# Substitutions in an antibody Fv against a DUF1540 protein

The target is a DUF1540 domain-containing protein from Eubacteriales. Its site consists mostly of loops and combines numerous acidic side chains with a stretch of small, uncharged residues.

Target sequence: MPLLTCSAQSCIYNKGMNCSRGDIQVEGSQARSSEDTCCHSFEERTKNGAENSMGHASAVIDIDCKAETCVYNENCKCTAGKVGIVGASACEPEETECASYRKG

Starting Fv: VH: QVQLVQSGAEVKKPGASVKVSCKASGYTFTDLSIHWVRQAPGQGLEWMGRIPPHEDNTKYAPRLQDRVTMTRDTSTSTVYMELSSLRSEDTAVYYCARLLKPKFDYWGQGTTVTVSS VL: DVVMTQSPLSLPVTLGQPASISCKSSQSLQEFPGVNNLNWFQQRPGQSPRRLIYWGSNRDSGVPDRFSGSGSGTDFTLKISRVEAEDVGVYYCMQTVQLTLTFGQGTRLEIK

Structure prediction before any mutation:
């Protein structure tokens, strides 16, 4: 399972650059570059965004990935050692991106 | 293909309000986070704020937050920007834009607002 | 707010010659190594802005390859390898590291 750093701090599941979901879903089934990918599990904090997240933050996250064009994708699972999810000002999933995507 | 089509030019007096519309077509309205950017004559670009698609988590530029309101109407796929207590320095072209999406950069055609005393 | 500073503000260039525009931020825009929250826009006379470069160095689809972005952290550069007549306009950098989004002052590119 990859080590995940997520800089989308607007996400309700983001705790100190870690993710509080046990797994995430990365979209990009027709990706040709990293910009065609996103974290579909992203949810923006609301104004009263309580820490209602389901789980504790972990550096190691199971990543289900539809970007089959990525060299790290094996049977829709990410096999990279490290993965970066970016989107510092994101307010929706499509404004995030898997910065570790590499076309095979 | 997404298009952002804005309402027509406006001429206003100081102290009035203006409400500019931005209609999205060719895309699901609920997926659009819309930003507003203005440009005074001969000047640079100034970000005014952003209205998100799903939550009323709108953010405004601090300079404008007391005078600007952004709303959306899902039934018409339209976002509105209203600027109140107009001053002559509010004379500008007002753009709606889809920013921050890595694949797509969409801008409306711009709406000229002239505030004349 | 993150302050974005461009230089030069006016850039006369001979057709076919290179052009270079600098953008500096008041704080680091780097999210990861090789990932910077800095976009470049072109505004041709009488037109809406158009993004050329995202994340410091990634060229948008349909942008000619004579445009390139480089730099990291706080110092960024937009280069045009060979200026063409259609490149006349104003160029802006914009940071995306935080809301409020902020632009540089703009660099007016003209053919001399």
């Amino acid at each position: 399972m990859p080590l995940l750093t997520c800089s989308a701090q607007s996400c309700i599941y983001n705790k100190g650059m870690n993710c509080s979901r046990g797994d995430i879903q990365v979209e990009g089934s027709q990706a040709r570059s990293s910009e065609d990918t996103c974290c579909h599990s992203f949810e923006e904090r609301t104004k009263n965004g309580a820490e209602n997240s389901m789980g504790h933050a972990s550096a190691v996250i199971d990543i289900d990935c539809k970007a089959e064009t990525c060299v790290y994708n094996e049977n829709c699972k990410c096999t990279a050692g490290k993965v970066g999810i970016v989107g510092a000002s994101a307010c929706e999933p499509e404004e995030t991106e898997c910065a570790s995507y590499r076309k095979g | 293909q997404v298009q952002l089509v804005q309402s027509g030019a406006e001429v206003k007096k100081p102290g009035a309000s203006v409400k500019v519309s931005c209609k999205a077509s060719g895309y699901t309205f609920t997926d659009l986070s819309i930003h507003w950017v203005r440009q005074a004559p001969g000047q640079g670009l100034e970000w005014m704020g952003r209205i998100p698609p799903h939550e009323d988590n709108t953010k405004y530029a601090p300079r404008l937050q007391d005078r600007v309101t952004m709303t959306r109407d899902t039934s018409t796929s339209t976002v509105y920007m209203e600027l109140s207590s107009l001053r002559s320095e509010d004379t500008a072209v007002y753009y709606c834009a889809r920013l921050l999406k890595p694949k797509f950069d969409y801008w409306g055609q711009g709406t000229t607002v002239t505030v004349s005393s | 707010d993150v302050v974005m500073t461009q230089s030069p503000l006016s850039l006369p260039v001979t057709l076919g010659q290179p052009a270079s525009i600098s953008c500096k931020s008041s704080q680091s825009l780097q999210e990861f190594p090789g990932v910077n929250n800095l976009n470049w826009f072109q505004q041709r006379p009488g037109q809406s802005p158009r993004r050329l470069i995202y994340w410091g160095s990634n060229r948008d689809s349909g942008v000619p390859d004579r445009f390139s972005g480089s730099g990291s952290g706080t110092d960024f550069t937009l280069k045009i390898s060979r200026v063409e007549a259609e490149d006349v306009g104003v160029y802006y950098c914009m940071q995306t590291v935080q809301l409020t989004l902020t632009f540089g002052q703009g660099t007016r590119l003209e053919i001399k």

Binder residues carry H: (heavy chain) or L: (light chain), target residues have no prefix, and numbering is sequential along each chain. Every effect comes from comparing predicted interfaces, so structures and outcomes alike are computed rather than measured. Each candidate is built on and compared with the running best, initially the starting Fv, and its substitutions are carried forward only where stated.

## H:p.Asn57Phe and L:p.Leu99Lys

Together, H:p.Asn57Phe and L:p.Leu99Lys leave predicted affinity about the same. In CDR-H2, phenylalanine trades hydrogen bonds to Glu44 and the Arg45 backbone for packing against Glu44 and Thr46. L:Lys99 gains a salt bridge to Glu44 while H:Arg50 switches from Glu44 to Glu95, so gains and losses may cancel.

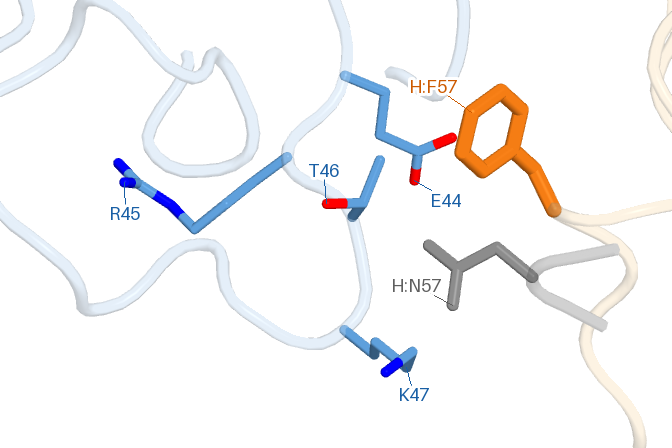
H:p.Asn57Phe, with the old side chain gray, the new one orange, and target residues Glu44 to Lys47 blue. Only one of the repeated predictions is pictured each time, with dashes for its possible hydrogen bonds; only those that persist from model to model count as bonds in the text.

## H:p.Lys101His and L:p.Val97Tyr

Pairing H:p.Lys101His with L:p.Val97Tyr gives a comparable predicted binder. Histidine in CDR-H3 largely gives up lysine's contact with Glu94. In CDR-L3, the L:Tyr97 backbone hydrogen-bonds to Gln9 while L:Gln98 loses its bond to Ser89, suggesting an even exchange.

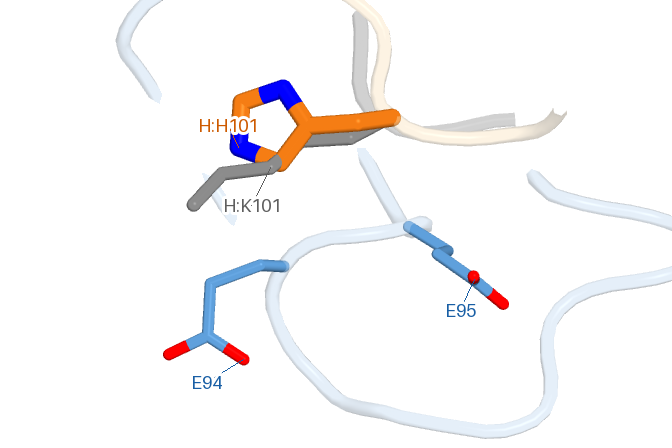
H:p.Lys101His beside Glu94 and Glu95.

## H:p.Lys101Asp and H:p.Pro102Lys

H:p.Lys101Asp with H:p.Pro102Lys is expected to leave affinity essentially unchanged. Where proline rests against Glu35, H:Lys102 hydrogen-bonds to the backbones of Glu35, Thr37 and Thr96. H:Asp101 loses the Glu94 contact and brings negative charge near Glu95, which may offset those bonds.

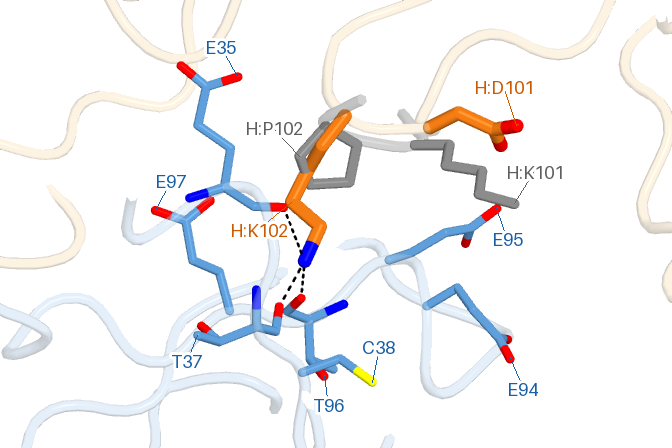
H:p.Pro102Lys and H:p.Lys101Asp with Glu35, Thr37 and Glu94 to Glu97.

## H:p.Asp56Glu and L:p.Leu99Asp

The combination of H:p.Asp56Glu and L:p.Leu99Asp is predicted to weaken binding. The original residues only graze Lys47 and Ser89, respectively. The candidate cannot be placed reliably on the target, so contacts offer no explanation.

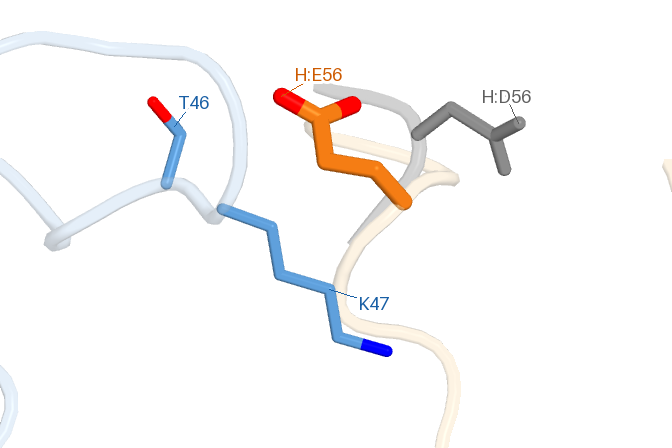
H:p.Asp56Glu with Thr46 and Lys47.

## H:p.Pro102Lys and L:p.Asn37Asp

H:p.Pro102Lys with L:p.Asn37Asp is expected to enhance affinity, and both enter the running best. Lysine again donates hydrogen bonds, as proline cannot, to the backbones of Glu35, Thr37 and Thr96, and it lies against Glu35 and Glu97. In CDR-L1, L:Asp37 merely brushes Ala88, as asparagine does. Lysine is the likelier contributor, now with H:Lys101 retained, but neither substitution is tested alone.

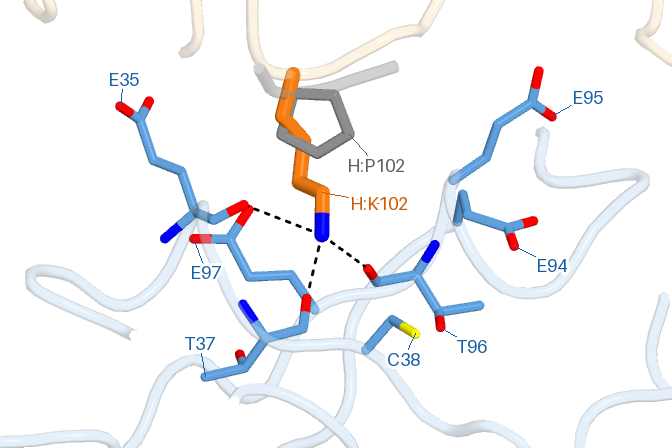
H:p.Pro102Lys among Glu35, Thr37, Thr96 and Glu97.

## L:p.Glu31Thr and L:p.Leu101Thr

L:p.Glu31Thr and L:p.Leu101Thr produce a far poorer predicted binder. In CDR-L1, L:Glu31 hydrogen-bonds to Ser7 and the backbones of Gly87 and Ala88, and also contacts Val86. Threonine keeps none of these bonds, probably for lack of reach. L:Thr101 loses only a marginal contact with Ser89.

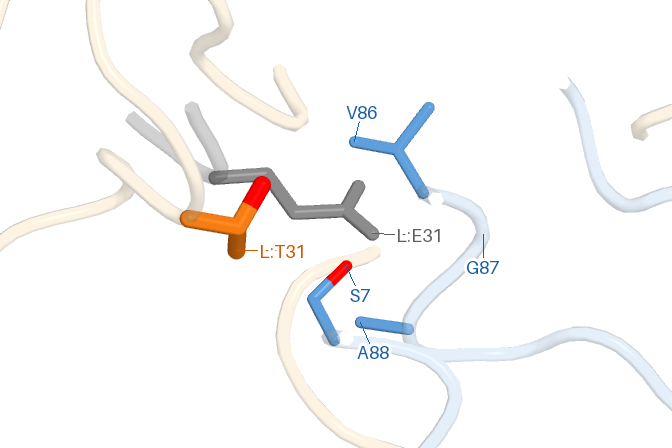
L:p.Glu31Thr beside Ser7 and Val86 to Ala88.

## H:p.Arg50Ile and L:p.Glu31Asn

Combining H:p.Arg50Ile with L:p.Glu31Asn is expected to reduce affinity. Isoleucine removes a CDR-H2 salt bridge to Glu44 and most of the packing against Cys91. L:Asn31 touches Ser7 without glutamate's hydrogen bonds. New contacts, including a bond from H:Ser33 to Glu92, apparently fail to compensate.

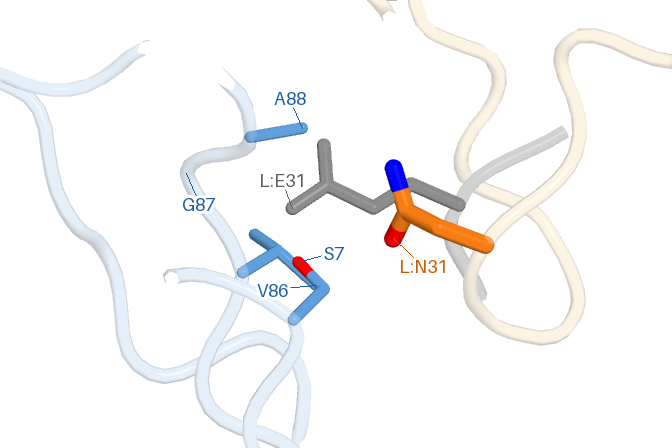
L:p.Glu31Asn with Ser7 and Val86 to Ala88.

## L:p.Glu31Leu and L:p.Asp37Ala

L:p.Glu31Leu plus L:p.Asp37Ala is predicted to weaken binding. Leucine still lies against Ser7 and Ala88, but its side chain cannot accept hydrogen bonds, while L:Ala37 gives up a faint Ala88 contact. Packing alone seems a poor replacement for the glutamate, even though H:Lys101 gains a salt bridge to Glu94.

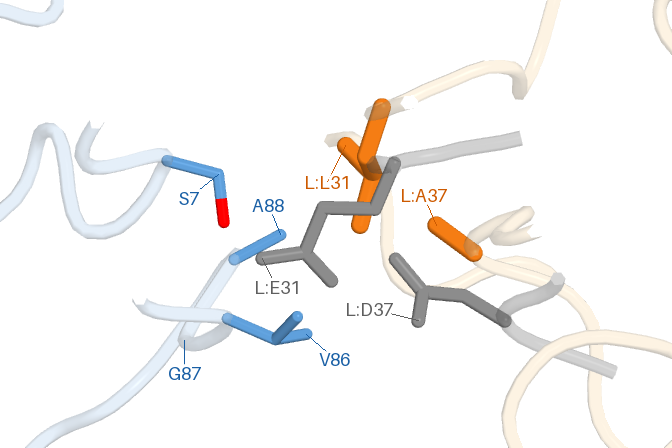
L:p.Glu31Leu and L:p.Asp37Ala with Ser7 and Val86 to Ala88.

## L:p.Asp37Ala and L:p.Gly56Ala

With L:p.Asp37Ala and L:p.Gly56Ala, the candidate is a better predicted binder and becomes the running best. Aspartate's faint Ala88 contact disappears, and neither alanine steadily touches the target. L:Phe32 meanwhile shifts from Val86 to Val83. Direct contacts do not explain the gain, although less negative charge near an acidic target, or a stiffer CDR-L2 without the glycine, might contribute.

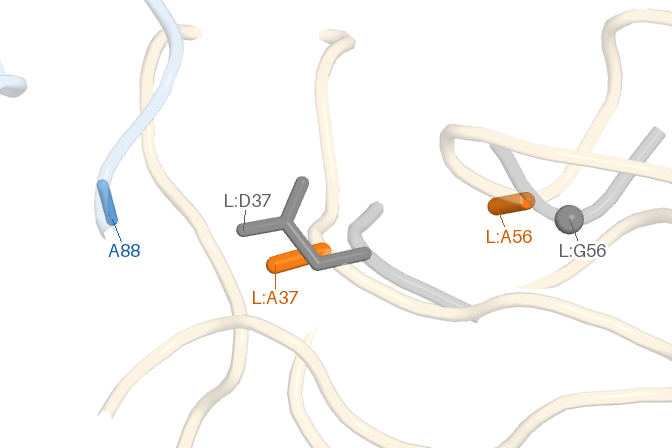
L:p.Asp37Ala and L:p.Gly56Ala with Ala88.

## H:p.Arg50His and L:p.Glu31Ser

H:p.Arg50His with L:p.Glu31Ser is expected to reduce affinity sharply. Histidine loses the Glu44 salt bridge, and serine loses the bonds to Ser7, Gly87 and Ala88. Both are probably too short to stand in for the charged originals. H:Arg98 also loses its pairing with Glu95.

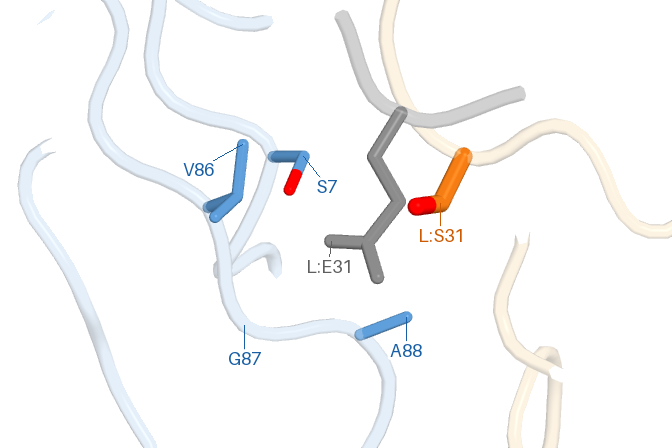
L:p.Glu31Ser beside Ser7 and Val86 to Ala88.

## H:p.Leu32Tyr and H:p.Asn57Tyr

Introducing H:p.Leu32Tyr and H:p.Asn57Tyr is predicted to weaken binding greatly. H:Tyr57 rests on Thr46 and Lys47 instead of bonding to Glu44 and Arg45. In CDR-H1, where leucine makes no stable contact, H:Tyr32 grazes Glu92. H:Arg98 loses its salt bridges to Glu92 and Glu95, perhaps through crowding by the added bulk.

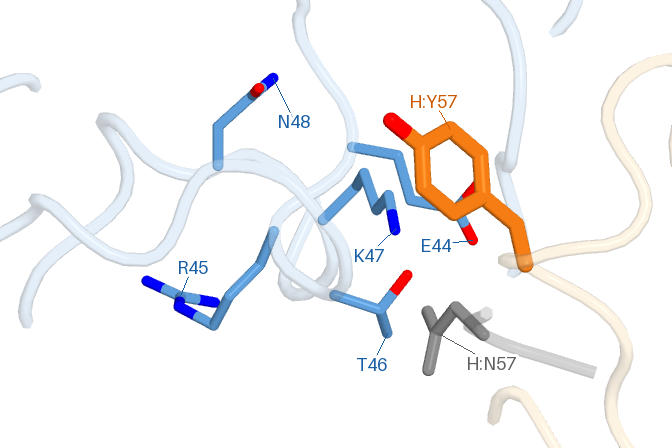
H:p.Asn57Tyr along Glu44 to Asn48.

## L:p.Thr96His and L:p.Leu99Asp

L:p.Thr96His and L:p.Leu99Asp yield a poorer predicted binder. Local contacts do not show why: histidine keeps the backbone bond to Ser89, and aspartate, like leucine, only skims that residue. Elsewhere, H:Lys102 loses its bond to Glu35. Both candidates containing L:Asp99 fare worse, possibly through repulsion from the acidic site.

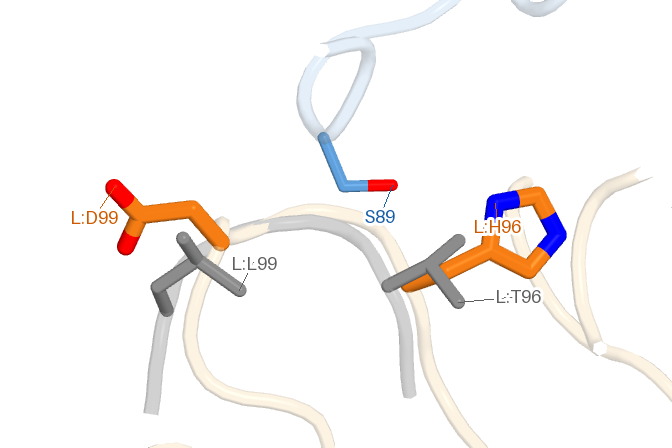
L:p.Thr96His and L:p.Leu99Asp with Ser89.

## H:p.Arg98Tyr and L:p.Leu101Thr

The pair H:p.Arg98Tyr and L:p.Leu101Thr is expected to reduce affinity. Arginine in CDR-H3 bridges Glu92 and Glu95, whereas neutral tyrosine finds no lasting partner. That loss probably matters more than the slight Ser89 contact surrendered by L:Thr101.

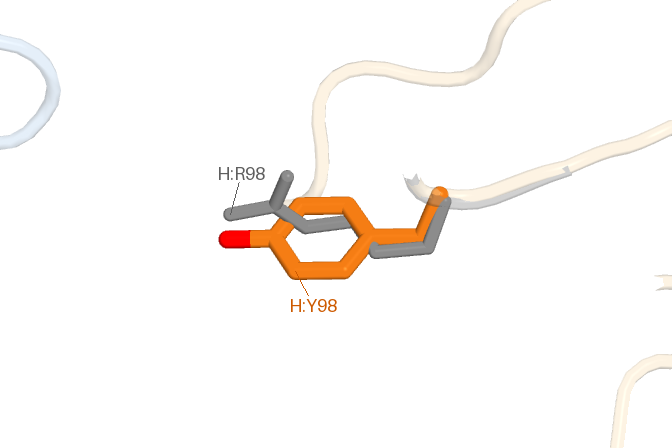
H:p.Arg98Tyr, with the old binder laid onto the new pose and no target residue close enough to draw.

## L:p.Glu31Ala and L:p.Asn36Tyr

The candidate bearing L:p.Glu31Ala and L:p.Asn36Tyr is a much poorer predicted binder. Alanine removes the carboxylate that bonds to Ser7, Gly87 and Ala88. Neither L:Asn36 nor L:Tyr36 steadily engages the target, so the missing glutamate is the likelier cause.

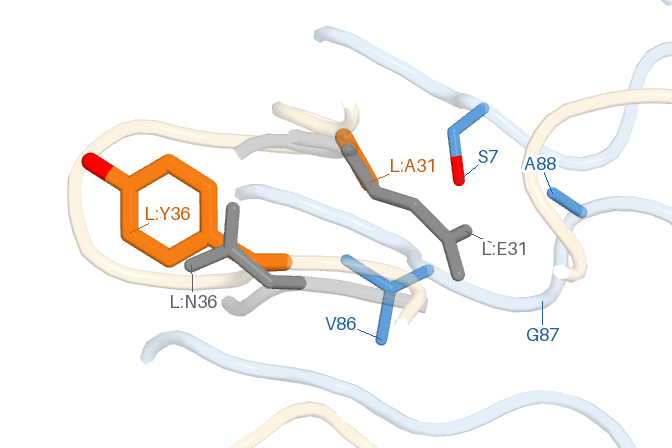
L:p.Glu31Ala and L:p.Asn36Tyr with Ser7 and Val86 to Ala88.

## H:p.Leu100Arg and H:p.Lys103His

Together, H:p.Leu100Arg and H:p.Lys103His are predicted to weaken binding. Arginine contacts Glu94 in place of leucine's packing against Ser89 and Glu95, and histidine forfeits lysine's salt bridge to Asp36. The H:Arg98 salt bridges also vanish, suggesting that positive charge in CDR-H3 needs precise placement.

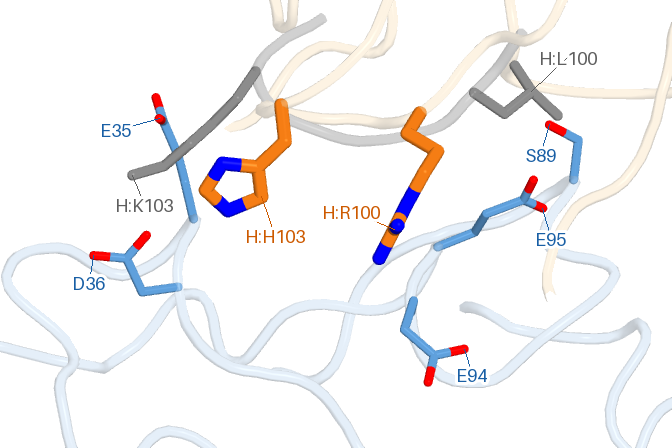
H:p.Leu100Arg and H:p.Lys103His with Glu35, Asp36, Ser89, Glu94 and Glu95.

## H:p.Leu32Tyr and L:p.Val97Ile

H:p.Leu32Tyr with L:p.Val97Ile is expected to reduce affinity. Isoleucine, like valine, only brushes Ala88 and Ser89. Tyrosine gains contact with Glu94, but the H:Arg98 salt bridges are lost. This happens in both candidates containing H:Tyr32, which points to interference by the ring.

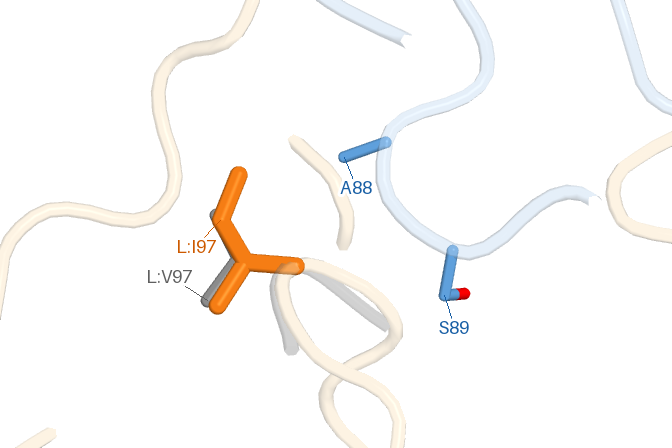
L:p.Val97Ile beside Ala88 and Ser89.

## H:p.Leu99Arg and L:p.Phe32Asp

H:p.Leu99Arg and L:p.Phe32Asp make a poorer predicted binder. Phenylalanine covers Val83, Gly84 and Ala99, whereas aspartate contacts only Val86 and probably suits this nonpolar patch less well. H:Arg99 meets Glu95 more fully than leucine does, but H:Arg98 loses its salt bridges. New ones to Glu35 and Glu97 elsewhere appear insufficient to compensate.

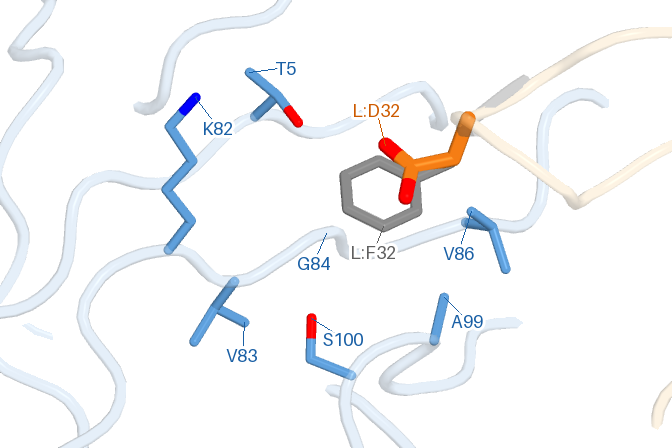
L:p.Phe32Asp near Val83, Gly84, Val86 and Ala99.

## The resulting design and the target's preferences

The overall best design carries H:p.Pro102Lys, L:p.Asn37Ala (by way of aspartate) and L:p.Gly56Ala. It is a far better predicted binder than the starting Fv, and its interface is modelled with confidence.

Final Fv: VH: QVQLVQSGAEVKKPGASVKVSCKASGYTFTDLSIHWVRQAPGQGLEWMGRIPPHEDNTKYAPRLQDRVTMTRDTSTSTVYMELSSLRSEDTAVYYCARLLKKKFDYWGQGTTVTVSS VL: DVVMTQSPLSLPVTLGQPASISCKSSQSLQEFPGVNALNWFQQRPGQSPRRLIYWASNRDSGVPDRFSGSGSGTDFTLKISRVEAEDVGVYYCMQTVQLTLTFGQGTRLEIK

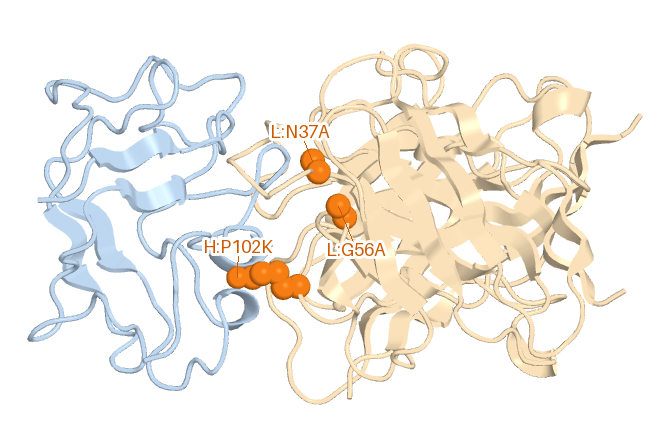
The final complex, with the target pale blue, the binder pale orange, and side chains that differ from the start as orange spheres.

Because substitutions come in pairs, preferences at single positions remain inferences. On the heavy chain, the predictions favor long, basic side chains facing the acidic residues: H:Arg50 at Glu44, H:Arg98 at Glu92 and Glu95, and H:Lys103 at Asp36. They also favor H:Lys102 reaching the backbones of Glu35, Thr37 and Thr96. H:Asn57 adds hydrogen bonds, and H:Leu100 adds packing.

On the light chain, they favor L:Glu31, whose reach and carboxylate suit Ser7 and the backbones of Gly87 and Ala88; every candidate replacing it fares worse. They also favor aromatic L:Phe32 on the nonpolar patch, with small, neutral L:Ala37 and L:Ala56 outside direct contact.

The predictions argue against aspartate in place of L:Phe32 or L:Leu99, and against changes that accompany loss of the H:Arg98 salt bridges: tyrosine for H:Leu32, and arginine for H:Leu99 or H:Leu100. Even on this acidic site, added positive charge appears useful only where it leaves the existing pairings intact.